Editing an antibody Fv against an ArsR-type protein

The target was an HTH arsR-type domain-containing protein from Thermanaerothrix.

Target sequence, its residues named without a prefix: MNENSAFTDPYDSLAALFRALSHPARLAILEVLREGEACVCHIETLLGLRQAYVSQQLMLLRQSRLVSMRRQGWNVFYYISDPRVFEVLDQARAMLPAPLPPLPRTPASQCTCPKCRIAPQMQ

Starting Fv, with heavy (H:) and light (L:) chains each numbered sequentially: VH: EVQLVQSGAEVKKPGESLRISCKGSGYTLEFYILEWVRQMPGKGLEWMGDIDPEHSNTNYSPSFQGHVTISADKSISTAYLQWSSLKASDTAMYYCARDGDIDERAIAYWGQGTLVTVSS VL: DIVMTQTPLSLPVTPGEPASISCKSSQSLLSSSSGKNYLTWYLQKPGQSPQLLIYWASNRASGVPDRFSGSGSGTDFTLKISRVEAEDVGVYYCQNTNEIPFTFGQGTKLEIK

Predicted complex (target, then binder):
Amino acid sequence: MNENSAFTDPYDSLAALFRALSHPARLAILEVLREGEACVCHIETLLGLRQAYVSQQLMLLRQSRLVSMRRQGWNVFYYISDPRVFEVLDQARAMLPAPLPPLPRTPASQCTCPKCRIAPQMQ
Amino acid sequence: EVQLVQSGAEVKKPGESLRISCKGSGYTLEFYILEWVRQMPGKGLEWMGDIDPEHSNTNYSPSFQGHVTISADKSISTAYLQWSSLKASDTAMYYCARDGDIDERAIAYWGQGTLVTVSS
Amino acid sequence: DIVMTQTPLSLPVTPGEPASISCKSSQSLLSSSSGKNYLTWYLQKPGQSPQLLIYWASNRASGVPDRFSGSGSGTDFTLKISRVEAEDVGVYYCQNTNEIPFTFGQGTKLEIK
């Protein structure tokens, strides 16, 4: 019986979590969702990525249990399912030699996604 | 390989209850929308409704709202379509089906169908 | 509800010739959020379950021969078969997938004459 009891086997699940985080697009998507839920169209507009690519990354994040979705009719909204991920990411940011630039923001009045088309608050 | 296997044909009388099933394999049921489609004999396809199995969130066509119930048990990878009181007009083929990707909004995988016959 | 109207309802075709099926929706299927036309085409061969042909009005599903093509936007959509083969017989359906309920067209029965 070879390989059945490798001392590294217990770390497989932790390694899987870090593989899910080890991608620039997935990290950026998590930052978009830190502020609240968003549809795929909002995420693609903000990050300048194509919808099919964003959907693929969102599926990977859902399979890792970091992101979930809910529906309102046929509109799909993605959200963070385990906010402790940001404690990990914030500490990892602190290890970098320079801070990351902030993500761009799209004003709600310019976004056509279902979330942003709901009557915005008056400033 | 993604497969949807439906329960066998049913012969029922008006007023009886019925639950038919759709068992999925080759994928994780909770990550995909699952849909039900009716086809009356010699007629076209009719969308009945769908379910998000992760949250048990359902949508119904107005034509079927209140007449059928869609549900799922993700622990056994199975979705259900249920009537509390069948009508003769419920005689039809019923398909369960799975979307390919949520954002594509297209039915990519279809079950083999369950023929339901309701007659006096 | 969005009404989907297919024409023709019956389409006899000589093998090797082209075929064209029209689908019109009572409301636009172009999503302002995604820029996609949520119009889907299916083929139901005799005695079989439906199978996906085209999604987003013009994208062929995996395994669908390139003789099938979809076009159109908004409310007017077309499915074309460049050269009809015997295996193409069956009923073709368009479906609205932009708004619930996700209504189907009446179907177009393609037959070899």

All structures and binding effects here were computed, not measured, and may be mistaken.

Step 1. H:H55I and H:R105G were tried together. H:His55, in CDR-H2, had hydrogen-bonded to Ser68, Tyr79 and the Met69 backbone, while H:Arg105, in CDR-H3, had rested against Trp74. The pair was predicted to destabilize the complex severely. No reliable binding arrangement emerged. Isoleucine lacks histidine's polar groups and glycine has no side chain for packing, so either edit could have been responsible.

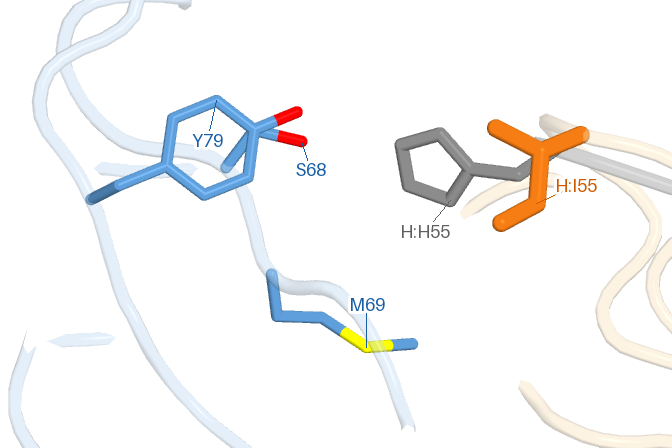
H:H55I laid onto the earlier pose near Ser68, Met69 and Tyr79, with the old side chain gray, the new one orange and target residues blue. In every panel, a dashed line is a polar contact in that particular model; only those that persist from model to model count as bonds in the text.

Step 2. H:T58V and L:S32G changed a CDR-H2 threonine that grazed Arg71 and a CDR-L1 serine that grazed Thr112. The predicted effect was neutral. The valine still skimmed Arg71 and the glycine just reached Gln110, suggesting that neither hydroxyl had mattered much.

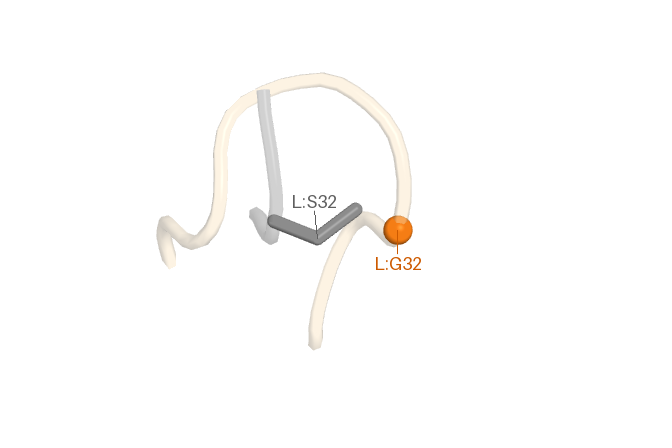
L:S32G, with no target residue close enough to be drawn.

Step 3. H:D99L replaced a CDR-H3 aspartate with no lasting target contact, and L:S32K replaced the serine at the edge of Thr112. The result was a predicted gain, and this became the best design so far. The leucine made no lasting contact either, and the lysine only brushed Gln110, so the contacts did not explain the gain.

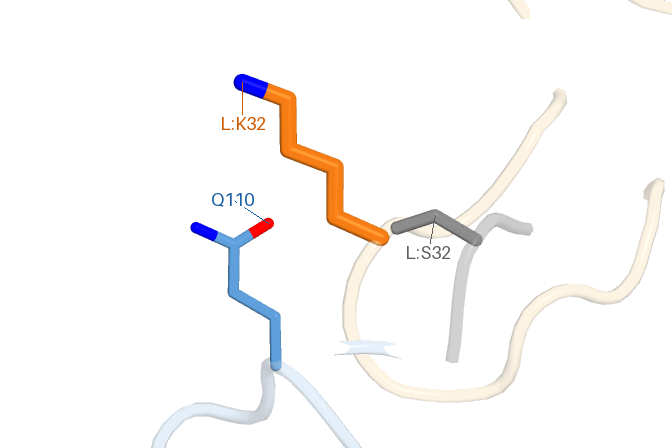
L:S32K beside Gln110.

Step 4. H:I33Y and H:R105T altered the CDR-H1 isoleucine lying against Arg71 and the arginine that packed on Trp74 and hydrogen-bonded to its backbone. A large loss was predicted, and the Fv could not be placed with confidence. Tyrosine may have crowded Arg71, or threonine may have been too short to reach Trp74.

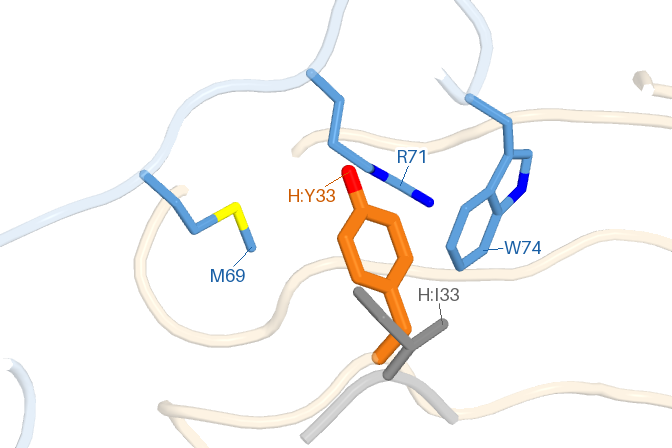
H:I33Y laid onto the earlier pose near Met69, Arg71 and Trp74.

Step 5. H:N57D changed a CDR-H2 asparagine hydrogen-bonded to Arg71. H:D103E lengthened a CDR-H3 aspartate that packed on Val40 and Tyr78 and hydrogen-bonded to Ser55, Tyr78 and, through its backbone, Gln51. The edits were predicted to stabilize the complex, and both were kept. H:Asp57 retained its backbone bond to Arg71 and formed a salt bridge with it. H:Glu103 gave up the hydrogen bonds and packed on Val40 and Gln51, while H:Ile102 gained contact with Trp74. The new charge pair was a plausible cause, though neither edit was tested alone.

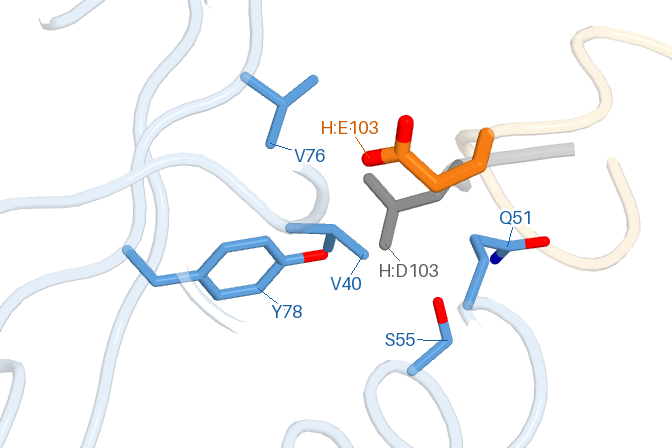
H:D103E among Val40, Gln51, Ser55, Val76 and Tyr78.

Step 6. H:T28A removed a CDR-H1 threonine with no regular target contact, and L:S33D replaced a CDR-L1 serine that skimmed Asn75 and Thr112. The pair was predicted to be neutral and was not kept. The alanine stayed clear of the target. L:Asp33 gained a backbone hydrogen bond to Thr112, packing on Pro114 and a salt bridge with Arg117, but contacts near the target's possibly mobile C-terminus may have been worth little.

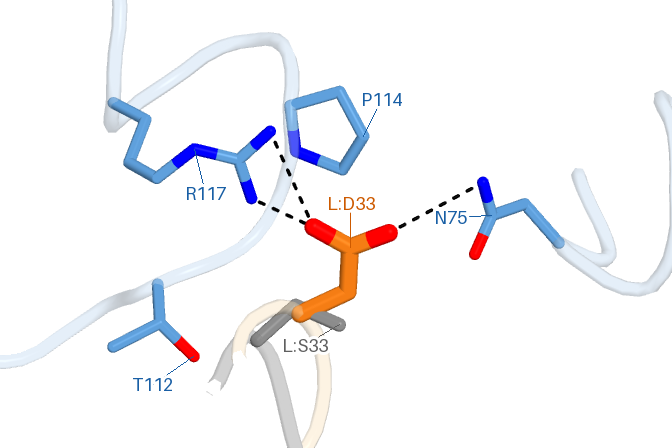
L:S33D near Asn75, Thr112, Pro114 and Arg117.

Step 7. H:F31K and H:D52K introduced two lysines. H:Phe31, in CDR-H1, had packed on the helix residues Met59, Arg62 and Gln63, with a backbone bond to Arg62, and H:Asp52, in CDR-H2, had lightly touched Met69 and Arg71. The predicted effect was strongly negative. The binding geometry became uncertain, probably because positive charges now faced an arginine-rich surface and the ring's packing was gone.

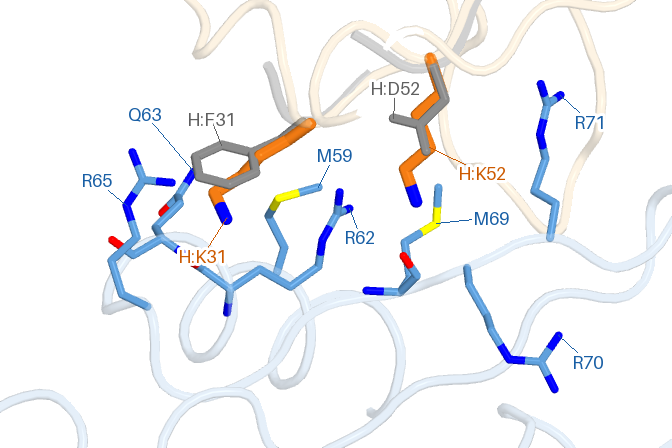
H:F31K and H:D52K laid onto the earlier pose, with target residues including Met59, Arg62, Arg65 and Arg71.

Step 8. H:F31W enlarged that same ring against the helix, and H:E54Y replaced a CDR-H2 glutamate that formed a salt bridge with Arg62 and a hydrogen bond with Ser68. This was predicted to be highly deleterious. The tryptophan kept the old contacts and added Arg65, but the tyrosine only grazed Arg65 and Ser68. H:Ile33 also left Arg71, while H:Glu103 gained a bond to Tyr78. Losing the glutamate's interactions seemed the likelier cause, although the larger ring could have contributed.

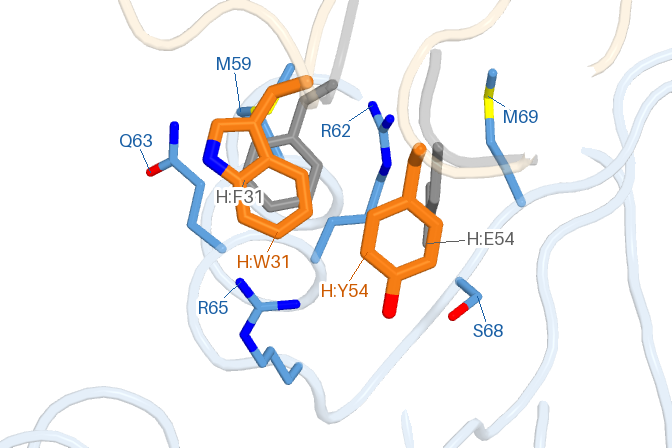
H:F31W and H:E54Y near Met59, Arg62, Gln63, Arg65, Ser68 and Met69.

Step 9. H:I33L changed the isoleucine now packed on both Arg71 and Trp74, and L:S33D again replaced the serine near Asn75 and Thr112. No appreciable change was predicted, so neither was carried forward. The leucine held only Arg71, and H:Ile102 also lost Trp74. The aspartate repeated its step 6 contacts and added Cys113. Leucine, the same size as isoleucine, appeared to be tolerated.

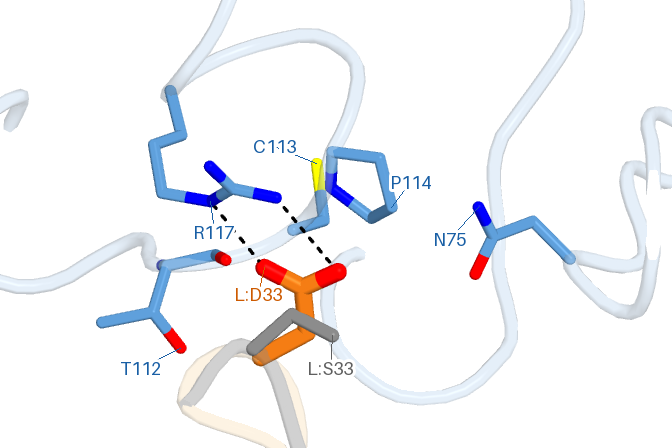
L:S33D near Asn75, Thr112, Cys113, Pro114 and Arg117.

Step 10. H:Y32R replaced the CDR-H1 tyrosine resting on Met59, and H:E103G removed the side chain lying against Val40 and Gln51. The predicted loss was large, with no dependable model of the complex. Two packing contacts were disturbed at once, and the added positive charge may also have suited this basic surface poorly.

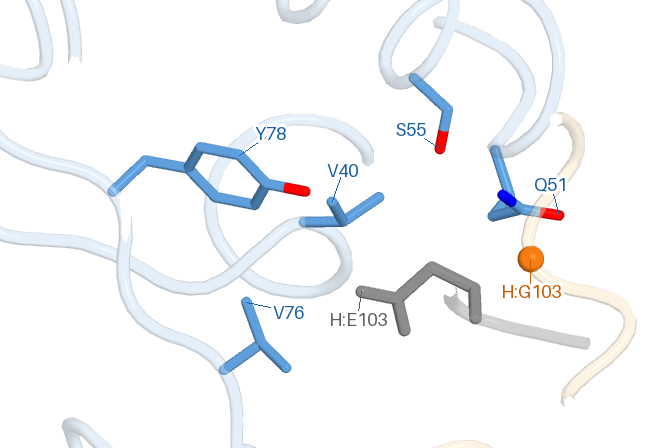
H:E103G laid onto the earlier pose among Val40, Gln51, Ser55, Val76 and Tyr78.

Step 11. H:F31M and H:Y32H changed both rings that covered Met59, the first of which also met Arg62 and Gln63. They were predicted to destabilize the complex. The methionine kept Arg62 and Gln63 but lost Met59, which the histidine scarcely reached. L:Ser33 gained a backbone bond to Thr112. Uncovering the hydrophobic Met59 probably accounted for the loss.

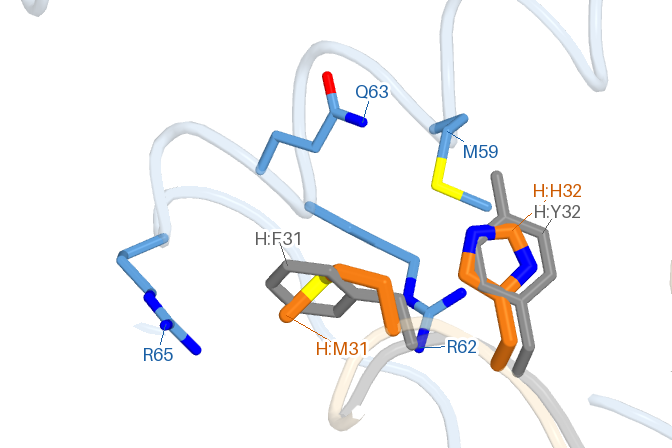
H:F31M and H:Y32H beside Met59, Arg62, Gln63 and Arg65.

Step 12. H:I33L, at the residue touching Arg71 and Trp74, was paired with L:F102S, which removed a CDR-L3 ring packed on Trp74. The predicted effect was positive, giving a new best design so far. The leucine kept Arg71 alone, the serine hardly met Trp74, and H:Leu99 and H:Ile102 lost their contacts with that tryptophan. However, L:Thr97 now packed on it, H:Arg105 hydrogen-bonded to Asn75, and L:Ser33 made a backbone bond to Thr112. Since H:I33L had been part of a neutral pair in step 9, the smaller serine may have let the Trp74 loop settle better, though it was never tried alone.

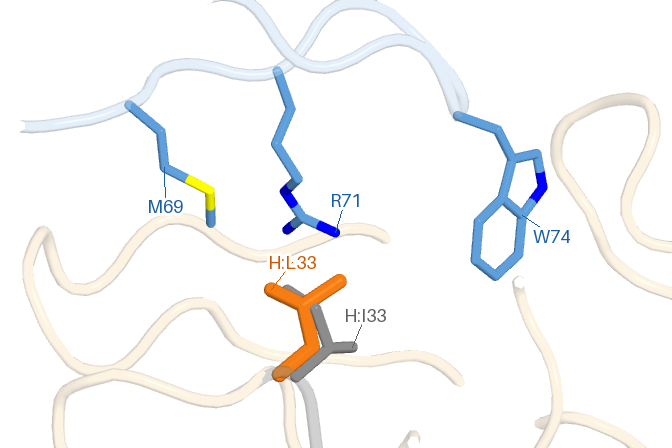
H:I33L near Met69, Arg71 and Trp74.

Step 13. H:T58I changed the threonine at the margin of Arg71. L:S33D changed a serine that by now packed on Pro114 and made a backbone bond to Thr112. The prediction was essentially unchanged, and the edits were dropped. Both new residues reproduced the old contacts, which apparently depended little on these side chains.

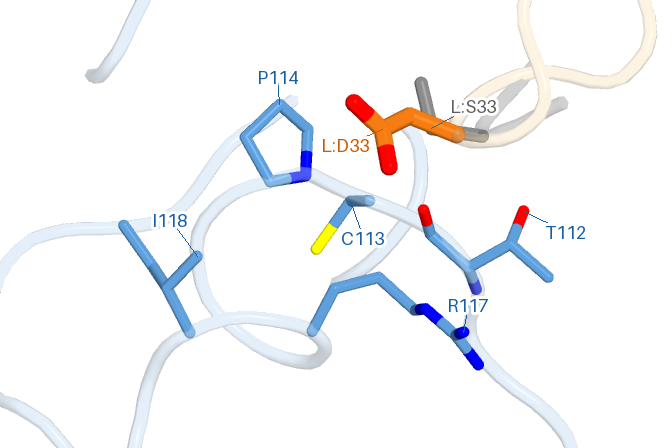
L:S33D near Thr112, Cys113, Pro114, Arg117 and Ile118.

Step 14. H:N59L replaced a CDR-H2 asparagine that just reached Arg71. H:R105D reversed the charge of the arginine that packed on Trp74 and hydrogen-bonded to its backbone and to Asn75. The pair was predicted to destabilize the complex greatly, leaving its arrangement unresolved. Aspartate offers neither arginine's reach nor its hydrogen-bond donors, making it the stronger suspect.

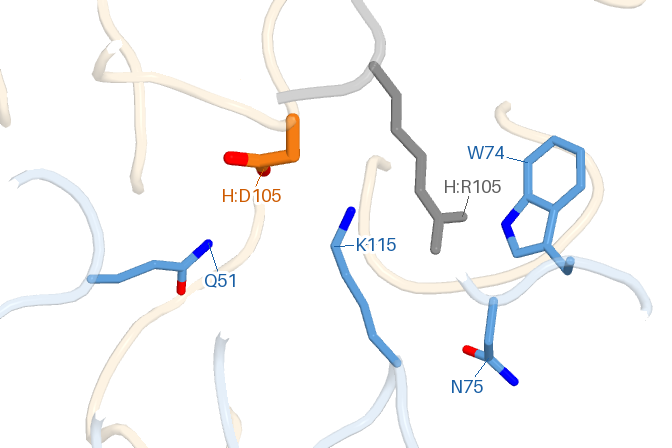
H:R105D near Gln51, Trp74, Asn75 and Lys115.

Step 15. H:Y32I and H:E103I substituted for the tyrosine on Met59 and the glutamate on Val40 and Gln51. A steep predicted loss followed, and no convincing complex was obtained. Taken with step 10, this suggested that one or both sites needed a particular shape or polarity that isoleucine could not supply.

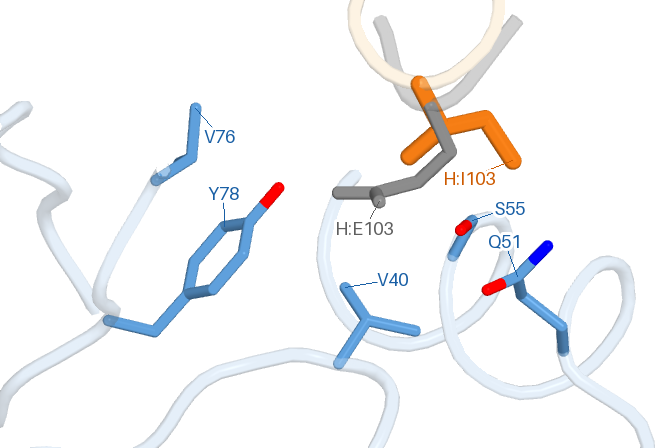
H:E103I laid onto the earlier pose among Val40, Gln51, Ser55, Val76 and Tyr78.

Step 16. H:T28A and H:T58I replaced two threonines, the first clear of the target and the second brushing Arg71. They were predicted to be neutral and were not retained. Contacts at both sites stayed the same, as expected for peripheral positions, although L:Ser33 slipped off Pro114.

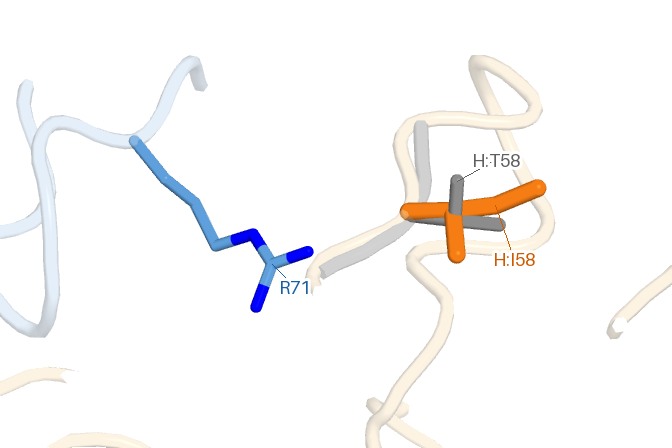
H:T58I beside Arg71.

Step 17. H:T28A, at the non-contacting threonine, was combined with L:S33D, at the serine against Thr112 and Pro114. Neither a gain nor a loss was predicted, and the best design so far stood. The alanine made no contact, while the aspartate kept the serine's contacts and added a salt bridge with Arg117, which again seemed to count for little.

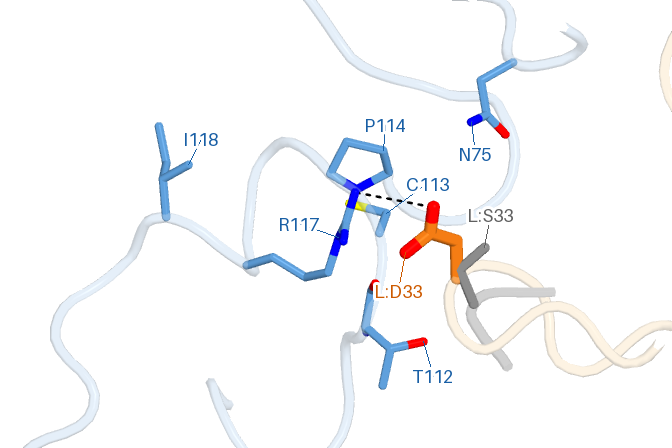
L:S33D near Asn75, Thr112, Cys113, Pro114, Arg117 and Ile118.

The best design overall came from step 12 and carried H:I33L, H:N57D, H:D99L, H:D103E, L:S32K and L:F102S. It had a confidently modelled interface and a large predicted gain over the start.

Final sequence: VH: EVQLVQSGAEVKKPGESLRISCKGSGYTLEFYLLEWVRQMPGKGLEWMGDIDPEHSDTNYSPSFQGHVTISADKSISTAYLQWSSLKASDTAMYYCARLGDIEERAIAYWGQGTLVTVSS VL: DIVMTQTPLSLPVTPGEPASISCKSSQSLLSKSSGKNYLTWYLQKPGQSPQLLIYWASNRASGVPDRFSGSGSGTDFTLKISRVEAEDVGVYYCQNTNEIPSTFGQGTKLEIK

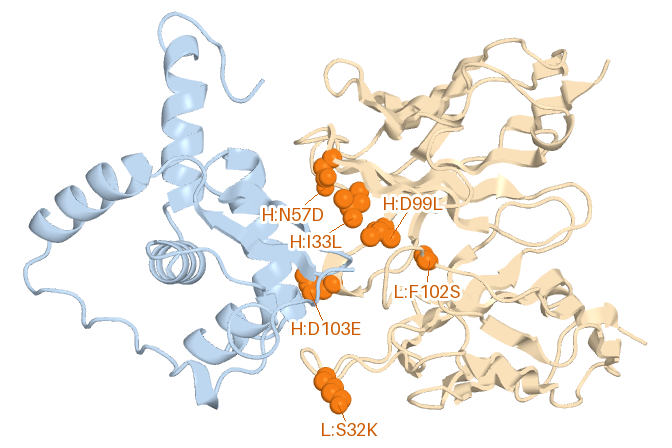
The whole final complex, with the target pale blue, the binder pale orange and side chains that differ from the start as orange spheres.

The predictions favored acidic side chains facing the target's central arginines: H:Glu30 at Arg65, H:Glu54 at Arg62, and H:Asp50 and H:Asp57 at Arg71, with a medium aliphatic residue at H:33 alongside. They favored the aromatic H:Phe31 and H:Tyr32 over Met59, and the polar H:His55 at Ser68. In CDR-H3, H:Asp101 hydrogen-bonded to Gln51 and Ser55, H:Ile102 covered Met69 and Val76, and H:Glu103 lay against Val40 and Gln51. The Trp74 loop was best served by the long, hydrogen-bonding H:Arg105, with packing from L:Thr97 and L:Ile100, and no ring was needed at L:102.

Since edits came in pairs, the warnings for single positions remained inferences. The predictions argued against adding positive charge near the central arginines, replacing H:Glu54, H:His55 or H:Arg105, putting a large ring at H:33, uncovering Met59, or placing glycine or isoleucine at H:103. Edits at H:28 and H:58, and an acid at L:33 aimed toward Arg117, were tolerated but brought no predicted benefit.